Client: The target is a DUF1893 domain-containing protein from a Spirochaetales bacterium: MNRTTLPSWLIQRSLPKGISLQVLDNDQHILFESTGKWLHPLLELERYVITHPLDTKTLFLHDRVTGRAAAALTVLLGFSCVKSKVLSKSAELLFTRYSVAYAFDEMVDRIDCMTEQLIDDSMTLETIRRMIENRITTKC

The starting nanobody, numbered sequentially rather than by an antibody scheme, is: EVQLVESGGGLVQAGESLRLSCAASGSVSNIYLMGWYRQPPGKQREGVAAIVLDGELHYAESVKGRFAISKANAKNTVYLQMNSLRPEDTAVYYCKVMLPGQQYWGQGTQVTVSS

Structure prediction before any mutation:
């Protein structure tokens, strides 16, 4: 199977009302979900993967809003297939750089929040993760 | 590629201690996570403890206060100090290292705790 393409069911998928992030397998079973905002769903997922190993490379991530910080966490967690309702241009560049297959409903130049203003294109994934750790209260 | 060398497993009595070590070698300049997982007999592999980057520590609730994870930065080596061992801690213990987009597992070391 070509890992650089997304299945049609994901490209066309909408998140259920009130859900901000879901992880799915090839059979579309939901393995994880969150109602949190901004980076909280991905941080919850990071904690979950630490205690419940998931083979994230074979799974699909469906996120509501993906800025560059969220994209960095997504790559670090090992996802290679992602759908976003809203995707920023800087997140798209990062997904392209790391060969993550992605789809979106809407593209924006930048997510309007303070943390995204501090992240530039030269920062490594590790630097972004440390910045997120240092800003554990997520002011968007 | 990354190679993992695990050591320190064995057979011990309940209440005793063991220390596991795992040395990572190869292309390891951007390690995101180092951790320990275990697979008890007949059960799925589960997380025990992990270090995210250089300092964020995570523990399974069942081992908090008894196990301690630590890292020797100069050697890319992660340790698991296991104190007050219980028969329920009997499992194959696996070292795991994550880099962006990549996961590596050790071959596992058996820990058996007899009552």
């Amino acid at each position: 199977m070509n890992r650089t393409t997304l299945p049609s069911w994901l490209i066309q998928r909408s998140l259920p009302k009130g859900i901000s992030l879901q992880v799915l397998d090839n059979d579309q079973h939901i393995l994880f979900e969150s109602t949190g905002k901004w980076l909280h769903p991905l941080l919850e997922l990071e904690r979950y993967v630490i205690t419940h190993p998931l083979d994230t490379k074979t799974l699909f991530l469906h996120d509501r809003v993906t800025g560059r910080a969220a994209a960095a966490l997504t790559v670090l967690l090992g996802f290679s297939c992602v759908k976003s309702k809203v995707l920023s241009k800087s997140a798209e560049l990062l997904f392209t750089r790391y060969s993550v297959a992605y789809a979106f409903d809407e593209m924006v130049d930048r997510i309007d929040c303070m943390t995204e203003q501090l992240i530039d294109d030269s920062m490594t994934l590790e630097t972004i993760r440390r910045m997120i750790e240092n800003r554990i209260t997520t002011k968007c | 590629e990354v190679q993992l060398v695990e050591s320190g497993g064995g057979l011990v009595q309940a209440g005793e201690s063991l220390r596991l070590s795992c040395a990572a070698s190869g292309s390891v300049s951007n390690i995101y996570l180092m951790g320990w997982y275990r697979q008890p007999p007949g059960k799925q592999r589960e997380g025990v403890a992990a270090i995210v980057l250089d300092g964020e520590l995570h523990y399974a609730e069942s081992v908090k206060g008894r196990f301690a994870i630590s890292k020797a930065n100069a050697k890319n080596t992660v340790y698991l100090q296991m104190n007050s061992l219980r028969p329920e801690d009997t499992a194959v213990y696996y070292c795991k290292v994550m880099l962006p987009g990549q996961q590596y597992w050790g071959q596992g070391t058996q820990v058996t705790v007899s009552s």

Consultant: All the structures and outcomes we discuss are computed, and none is measured.

Client: What happens with G55E in CDR2 and Q103H in CDR3?

Consultant: Computed binding goes up, and this becomes the best design so far. Binder G55 has no stable contact, whereas E55 forms a salt bridge with target R130, replacing the one from binder D54. The backbone of binder L53 also gains a hydrogen bond to R130. H103, like the glutamine before it, only grazes the target. The CDR2 change looks the likelier cause, but the two substitutions are not separated.

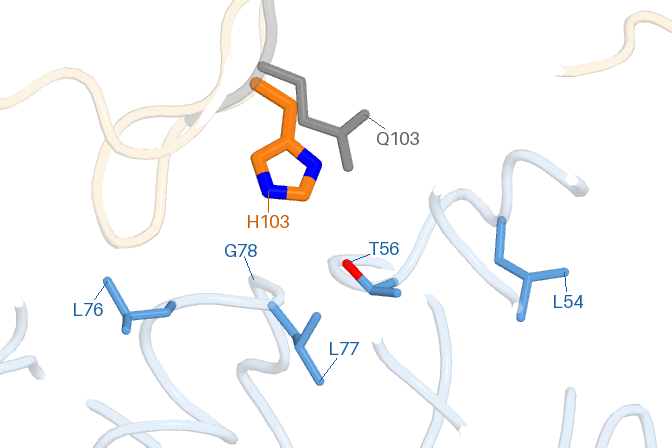
Q103H is shown near target L54, T56, L76, L77 and G78, with the old side chain gray, the new one orange and target residues blue. In every panel, a dashed line is a polar contact in that particular model; only those that persist from model to model count as bonds in the text.

Client: From there, what about V52I in CDR2, with G101V and H103Q in CDR3?

Consultant: This mutant is predicted to bind better, so all three carry forward. Binder V52 hardly reaches the target, while the longer I52 rests against target E46 and I50. V101 keeps glycine's backbone hydrogen bond to target V75 and adds packing against V75, S80 and Y98. The restored Q103 hydrogen-bonds to target D55 and T56. Some packing by binder L33 and P100 is lost or shifts, and any of the substitutions could contribute to the net gain.

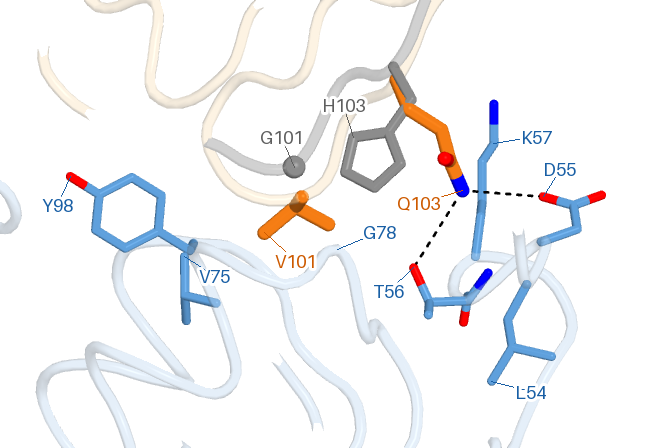
G101V and H103Q are shown with target D55, T56, V75, G78 and Y98.

Client: How does the design take Y32Q in CDR1, together with E56K and P100I?

Consultant: Predicted binding is far weaker, and the mutant is set aside. In the best design so far, binder Y32 hydrogen-bonds to target E46 and lies against L76, binder E56 pairs with target R129, and binder P100 packs against target Y98 and L125. The mutant has no reliable pose, so its contacts are unknown. Losing the ring, placing lysine near an arginine or loosening CDR3 could each hurt.

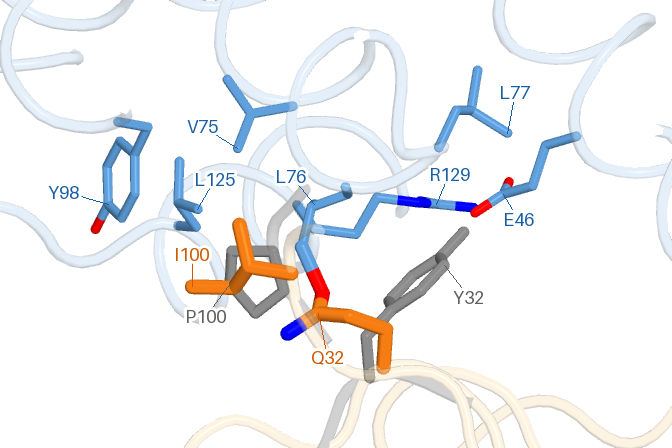
P100I and Y32Q are shown with target E46, L76, Y98 and L125.

Client: And Y32F with L53I and Q103K?

Consultant: These are predicted to diminish binding sharply, leaving no trustworthy placement, and none is kept. Phenylalanine retains the ring but lacks the hydroxyl that bonds to target E46. Isoleucine reshapes a side chain lying against target E126, R129 and R130, and lysine may not reproduce glutamine's hydrogen bonds to target D55 and T56. This mutant cannot tell us which matters most.

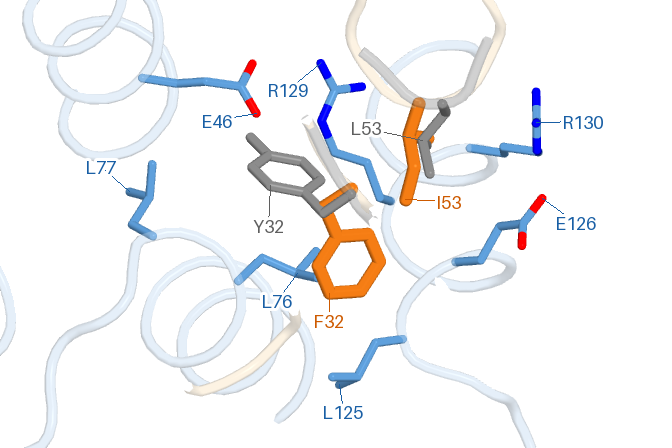
Y32F and L53I, laid onto the earlier design's pose, are shown with target E46, L76, E126, R129 and R130.

Client: What do Y32M, A50V and P100W do together?

Consultant: Computed binding goes down steeply, with no dependable pose, so the design stays as it was. Methionine cannot supply tyrosine's hydrogen bond to target E46. Binder A50, in CDR2, just brushes target I50, and valine may not fit there. Tryptophan is also much bulkier than the proline beside target Y98 and L125. These are possible causes only.

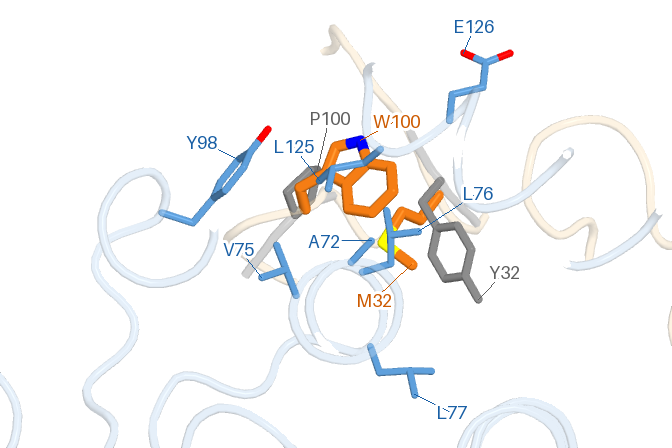
P100W and Y32M, overlaid on the earlier design's pose, appear with target V75, L76, L77, Y98 and L125.

Client: What about V101L by itself?

Consultant: It is predicted to boost binding, and it gives the new best design so far. Leucine preserves the backbone hydrogen bond to target V75 and the packing against V75, S80 and Y98, while extending to target G78 and V100. Binder Q103 loses its hydrogen bond to target D55, yet the balance is favorable. The longer hydrophobic side chain probably covers this largely nonpolar patch more fully.

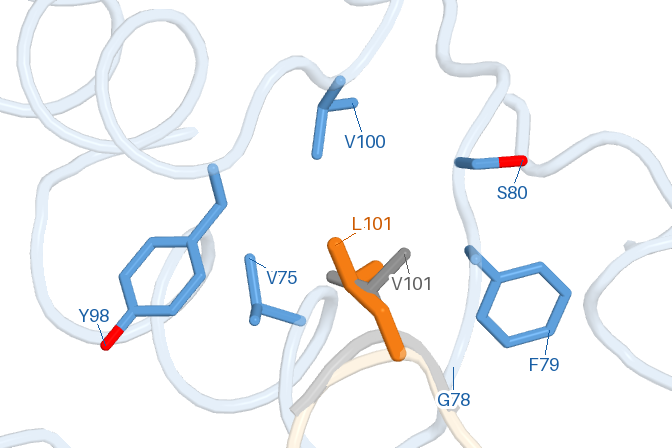
V101L is shown among target V75, G78, F79, S80, Y98 and V100.

Client: With L101 in place, how do E56Y and Q103T fare?

Consultant: Predicted binding is weaker, so neither stays. Binder E56 sits near the like charges of target E46 and E133, but it forms a salt bridge with R129. Tyrosine removes the repulsion and still packs against E133, at the price of that bridge. The shorter T103 makes no lasting contact, whereas glutamine bonds to target T56 and the backbone of L54. Either polar loss could explain the decline.

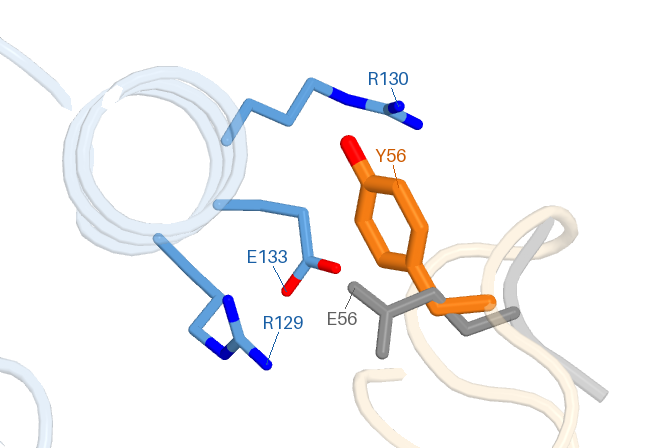
E56Y is shown beside target R129, R130 and E133.

Client: Suppose CDR2 takes A50L and I52F?

Consultant: That mutant is predicted to bind far worse and is dropped. Binder A50 and I52 both face target I50, with I52 also touching target E46. No convincing pose emerges, but enlarging both side chains plausibly crowds the space against that helix.

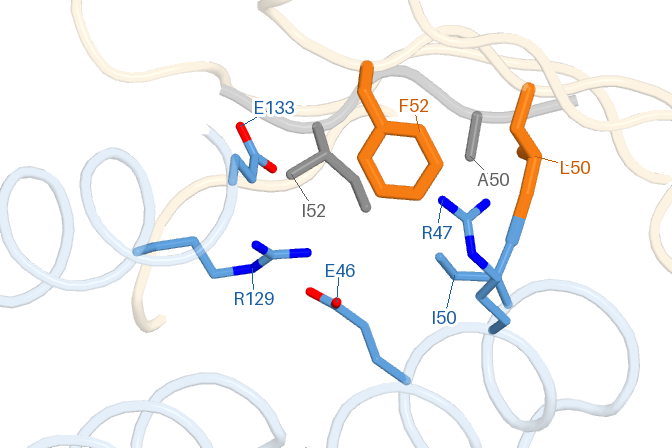
I52F and A50L are shown with target E46, R47, I50 and R129.

Client: What does Y32N do alone?

Consultant: Computed binding goes down a long way, and tyrosine stays. Here the loss, including that of a reliable pose, traces to a single position. Asparagine can form hydrogen bonds, but it is probably too short to reach target E46 while also packing against L76 as tyrosine does.

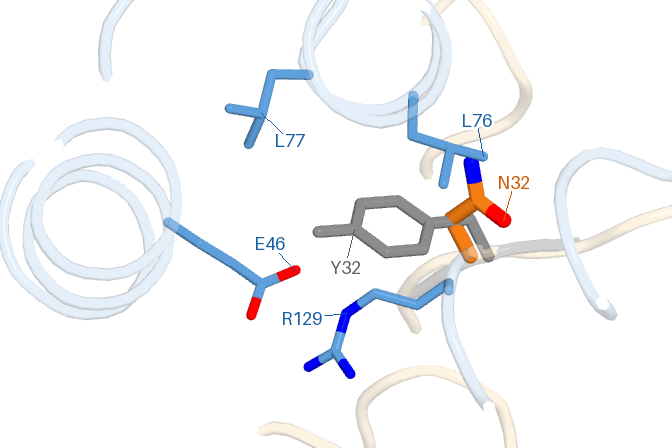
Y32N, placed on the earlier design's pose, is shown with target E46, L76, L77 and R129.

Client: How about Y32D, L53E and L101N?

Consultant: Predicted binding is much weaker, the placement is uncertain, and none is adopted. Aspartate would bring a negative charge toward target E46. Glutamate at binder position 53 might pair with the target's arginines, but would also approach E126. Asparagine would put a polar group where leucine packs against target V75, Y98 and V100. Their separate costs are unknown.

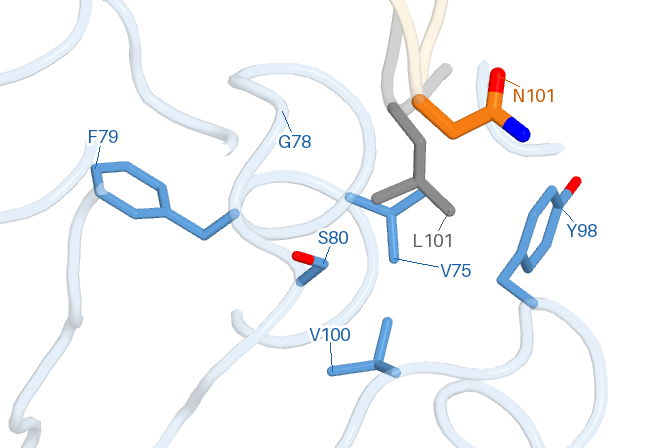
L101N, laid onto the earlier design's pose, is shown with target V75, G78, S80, Y98 and V100.

Client: And L53I on its own?

Consultant: Predicted binding is essentially unchanged, so leucine remains. Isoleucine packs against the same target residues, E126, R129 and R130. The backbone hydrogen bond to R130 disappears, while binder Y32 gains contact with target L77. This tolerance suggests that Y32F or Q103K was the trouble in the earlier mutant containing L53I.

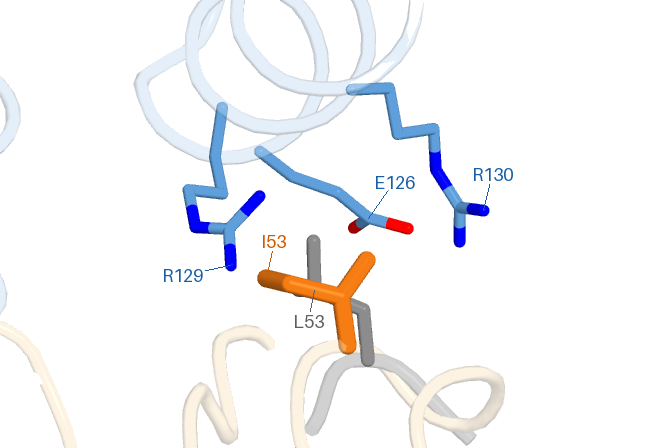
L53I is shown against target E126, R129 and R130.

Client: What is the result of Y32I?

Consultant: It is predicted to diminish binding greatly, with no credible pose, and is not kept. Isoleucine is hydrophobic, which might suit target L76, but it has neither tyrosine's reach nor a hydroxyl for target E46. Taken with Y32N, this suggests that a smaller side chain falls short whether it is polar or nonpolar.

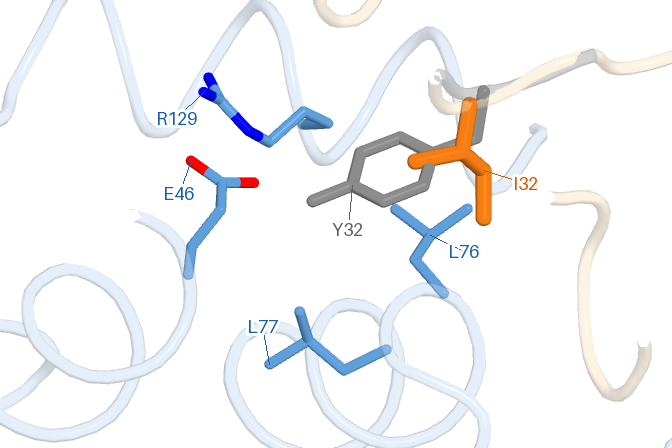
Y32I, overlaid on the earlier design's pose, appears with target E46, L76, L77 and R129.

Client: What happens with Y32S, E56N and L101I?

Consultant: The mutant is predicted to bind much worse, and the best design so far stands. Binder S32 touches target L76 and hydrogen-bonds to its backbone, but loses E46. N56 gives up the salt bridge to target R129 and only skims E133. I101 keeps the backbone bond to target V75, but of leucine's packing retains only S80. Binder L53 also loses target R130. Gains by binder P100 and Q103 apparently cannot offset such widespread losses.

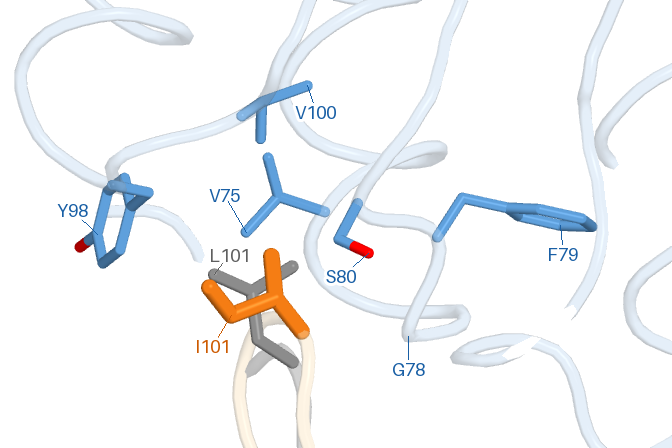
L101I is shown with target V75, G78, S80, Y98 and V100.

Client: What about E55G with H58Y, both in CDR2?

Consultant: Computed binding stays about level, and neither is carried forward. Glycine gives up the salt bridge to target R130, but also the repulsion from E133, and binder D54 resumes pairing with R130. Binder L53 loses its backbone bond to that arginine. Y58 keeps histidine's packing against target I50 and adds T51. The changes may offset one another, and R130 seems able to use either acidic neighbor.

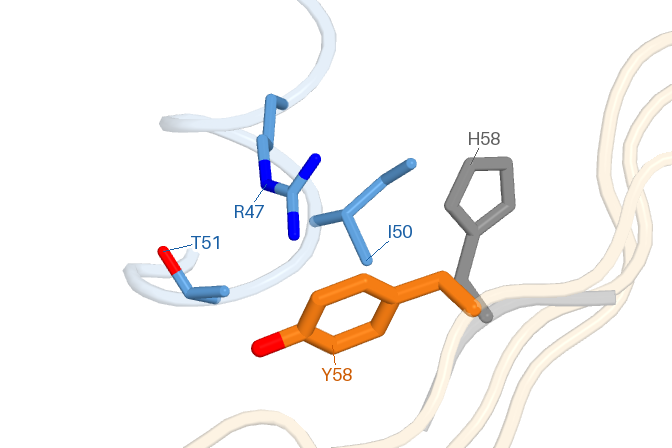
H58Y is shown near target R47, I50 and T51.

Client: And Y32F with I52W?

Consultant: Predicted binding is far weaker, with no reliable pose, so both are discarded. Binder Y32 and I52 each contact target E46. Phenylalanine removes the hydrogen bond to it, and tryptophan may be too large for the space beside target I50. Since Y32F never appears alone, the hydroxyl's importance remains an inference.

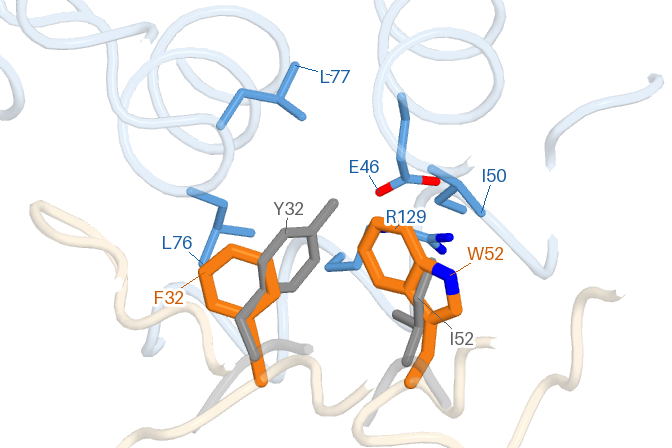
I52W and Y32F, laid onto the earlier design's pose, are shown with target E46, I50, L76, L77 and R129.

Client: Which design comes out best overall?

Consultant: The one reached with V101L, which differs from the start by V52I, G55E and G101L. Its modelled interface is confident, and it is predicted to bind far better than the starting nanobody.

Its sequence is: EVQLVESGGGLVQAGESLRLSCAASGSVSNIYLMGWYRQPPGKQREGVAAIILDEELHYAESVKGRFAISKANAKNTVYLQMNSLRPEDTAVYYCKVMLPLQQYWGQGTQVTVSS

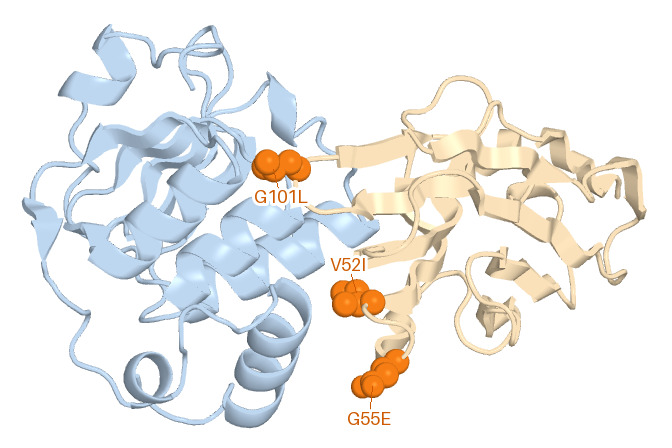
The final complex is shown with the target pale blue, the binder pale orange and side chains that differ from the start as orange spheres.

Client: So what does this target want from a binder?

Consultant: The predictions favor tyrosine at binder position 32, hydrogen-bonding to target E46 and packing against L76. Every mutant that replaces it has much weaker predicted binding, though only asparagine and isoleucine are examined alone. They also favor leucine at 101, covering the patch around target V75, Y98 and V100 while its backbone bonds to V75.

In CDR2, the favored pattern is a medium aliphatic side chain at 52 against target I50, leucine or isoleucine at 53, and acidic residues for the target's arginines: binder D54 or E55 for R130, and binder E56 for R129. Binder Q103 supplies hydrogen bonds around target T56, and binder P100 rests on target L125. Framework residues Y37, R45, G47 and W105 meet the target stretch from V49 to P53, though they are never varied.

The predictions argue against replacing binder Y32. More tentatively, because the evidence comes from combined substitutions, they disfavor bulky residues at binder positions 50 and 52, a polar residue or isoleucine at 101, and giving up P100 or the polar contacts of E56 and Q103.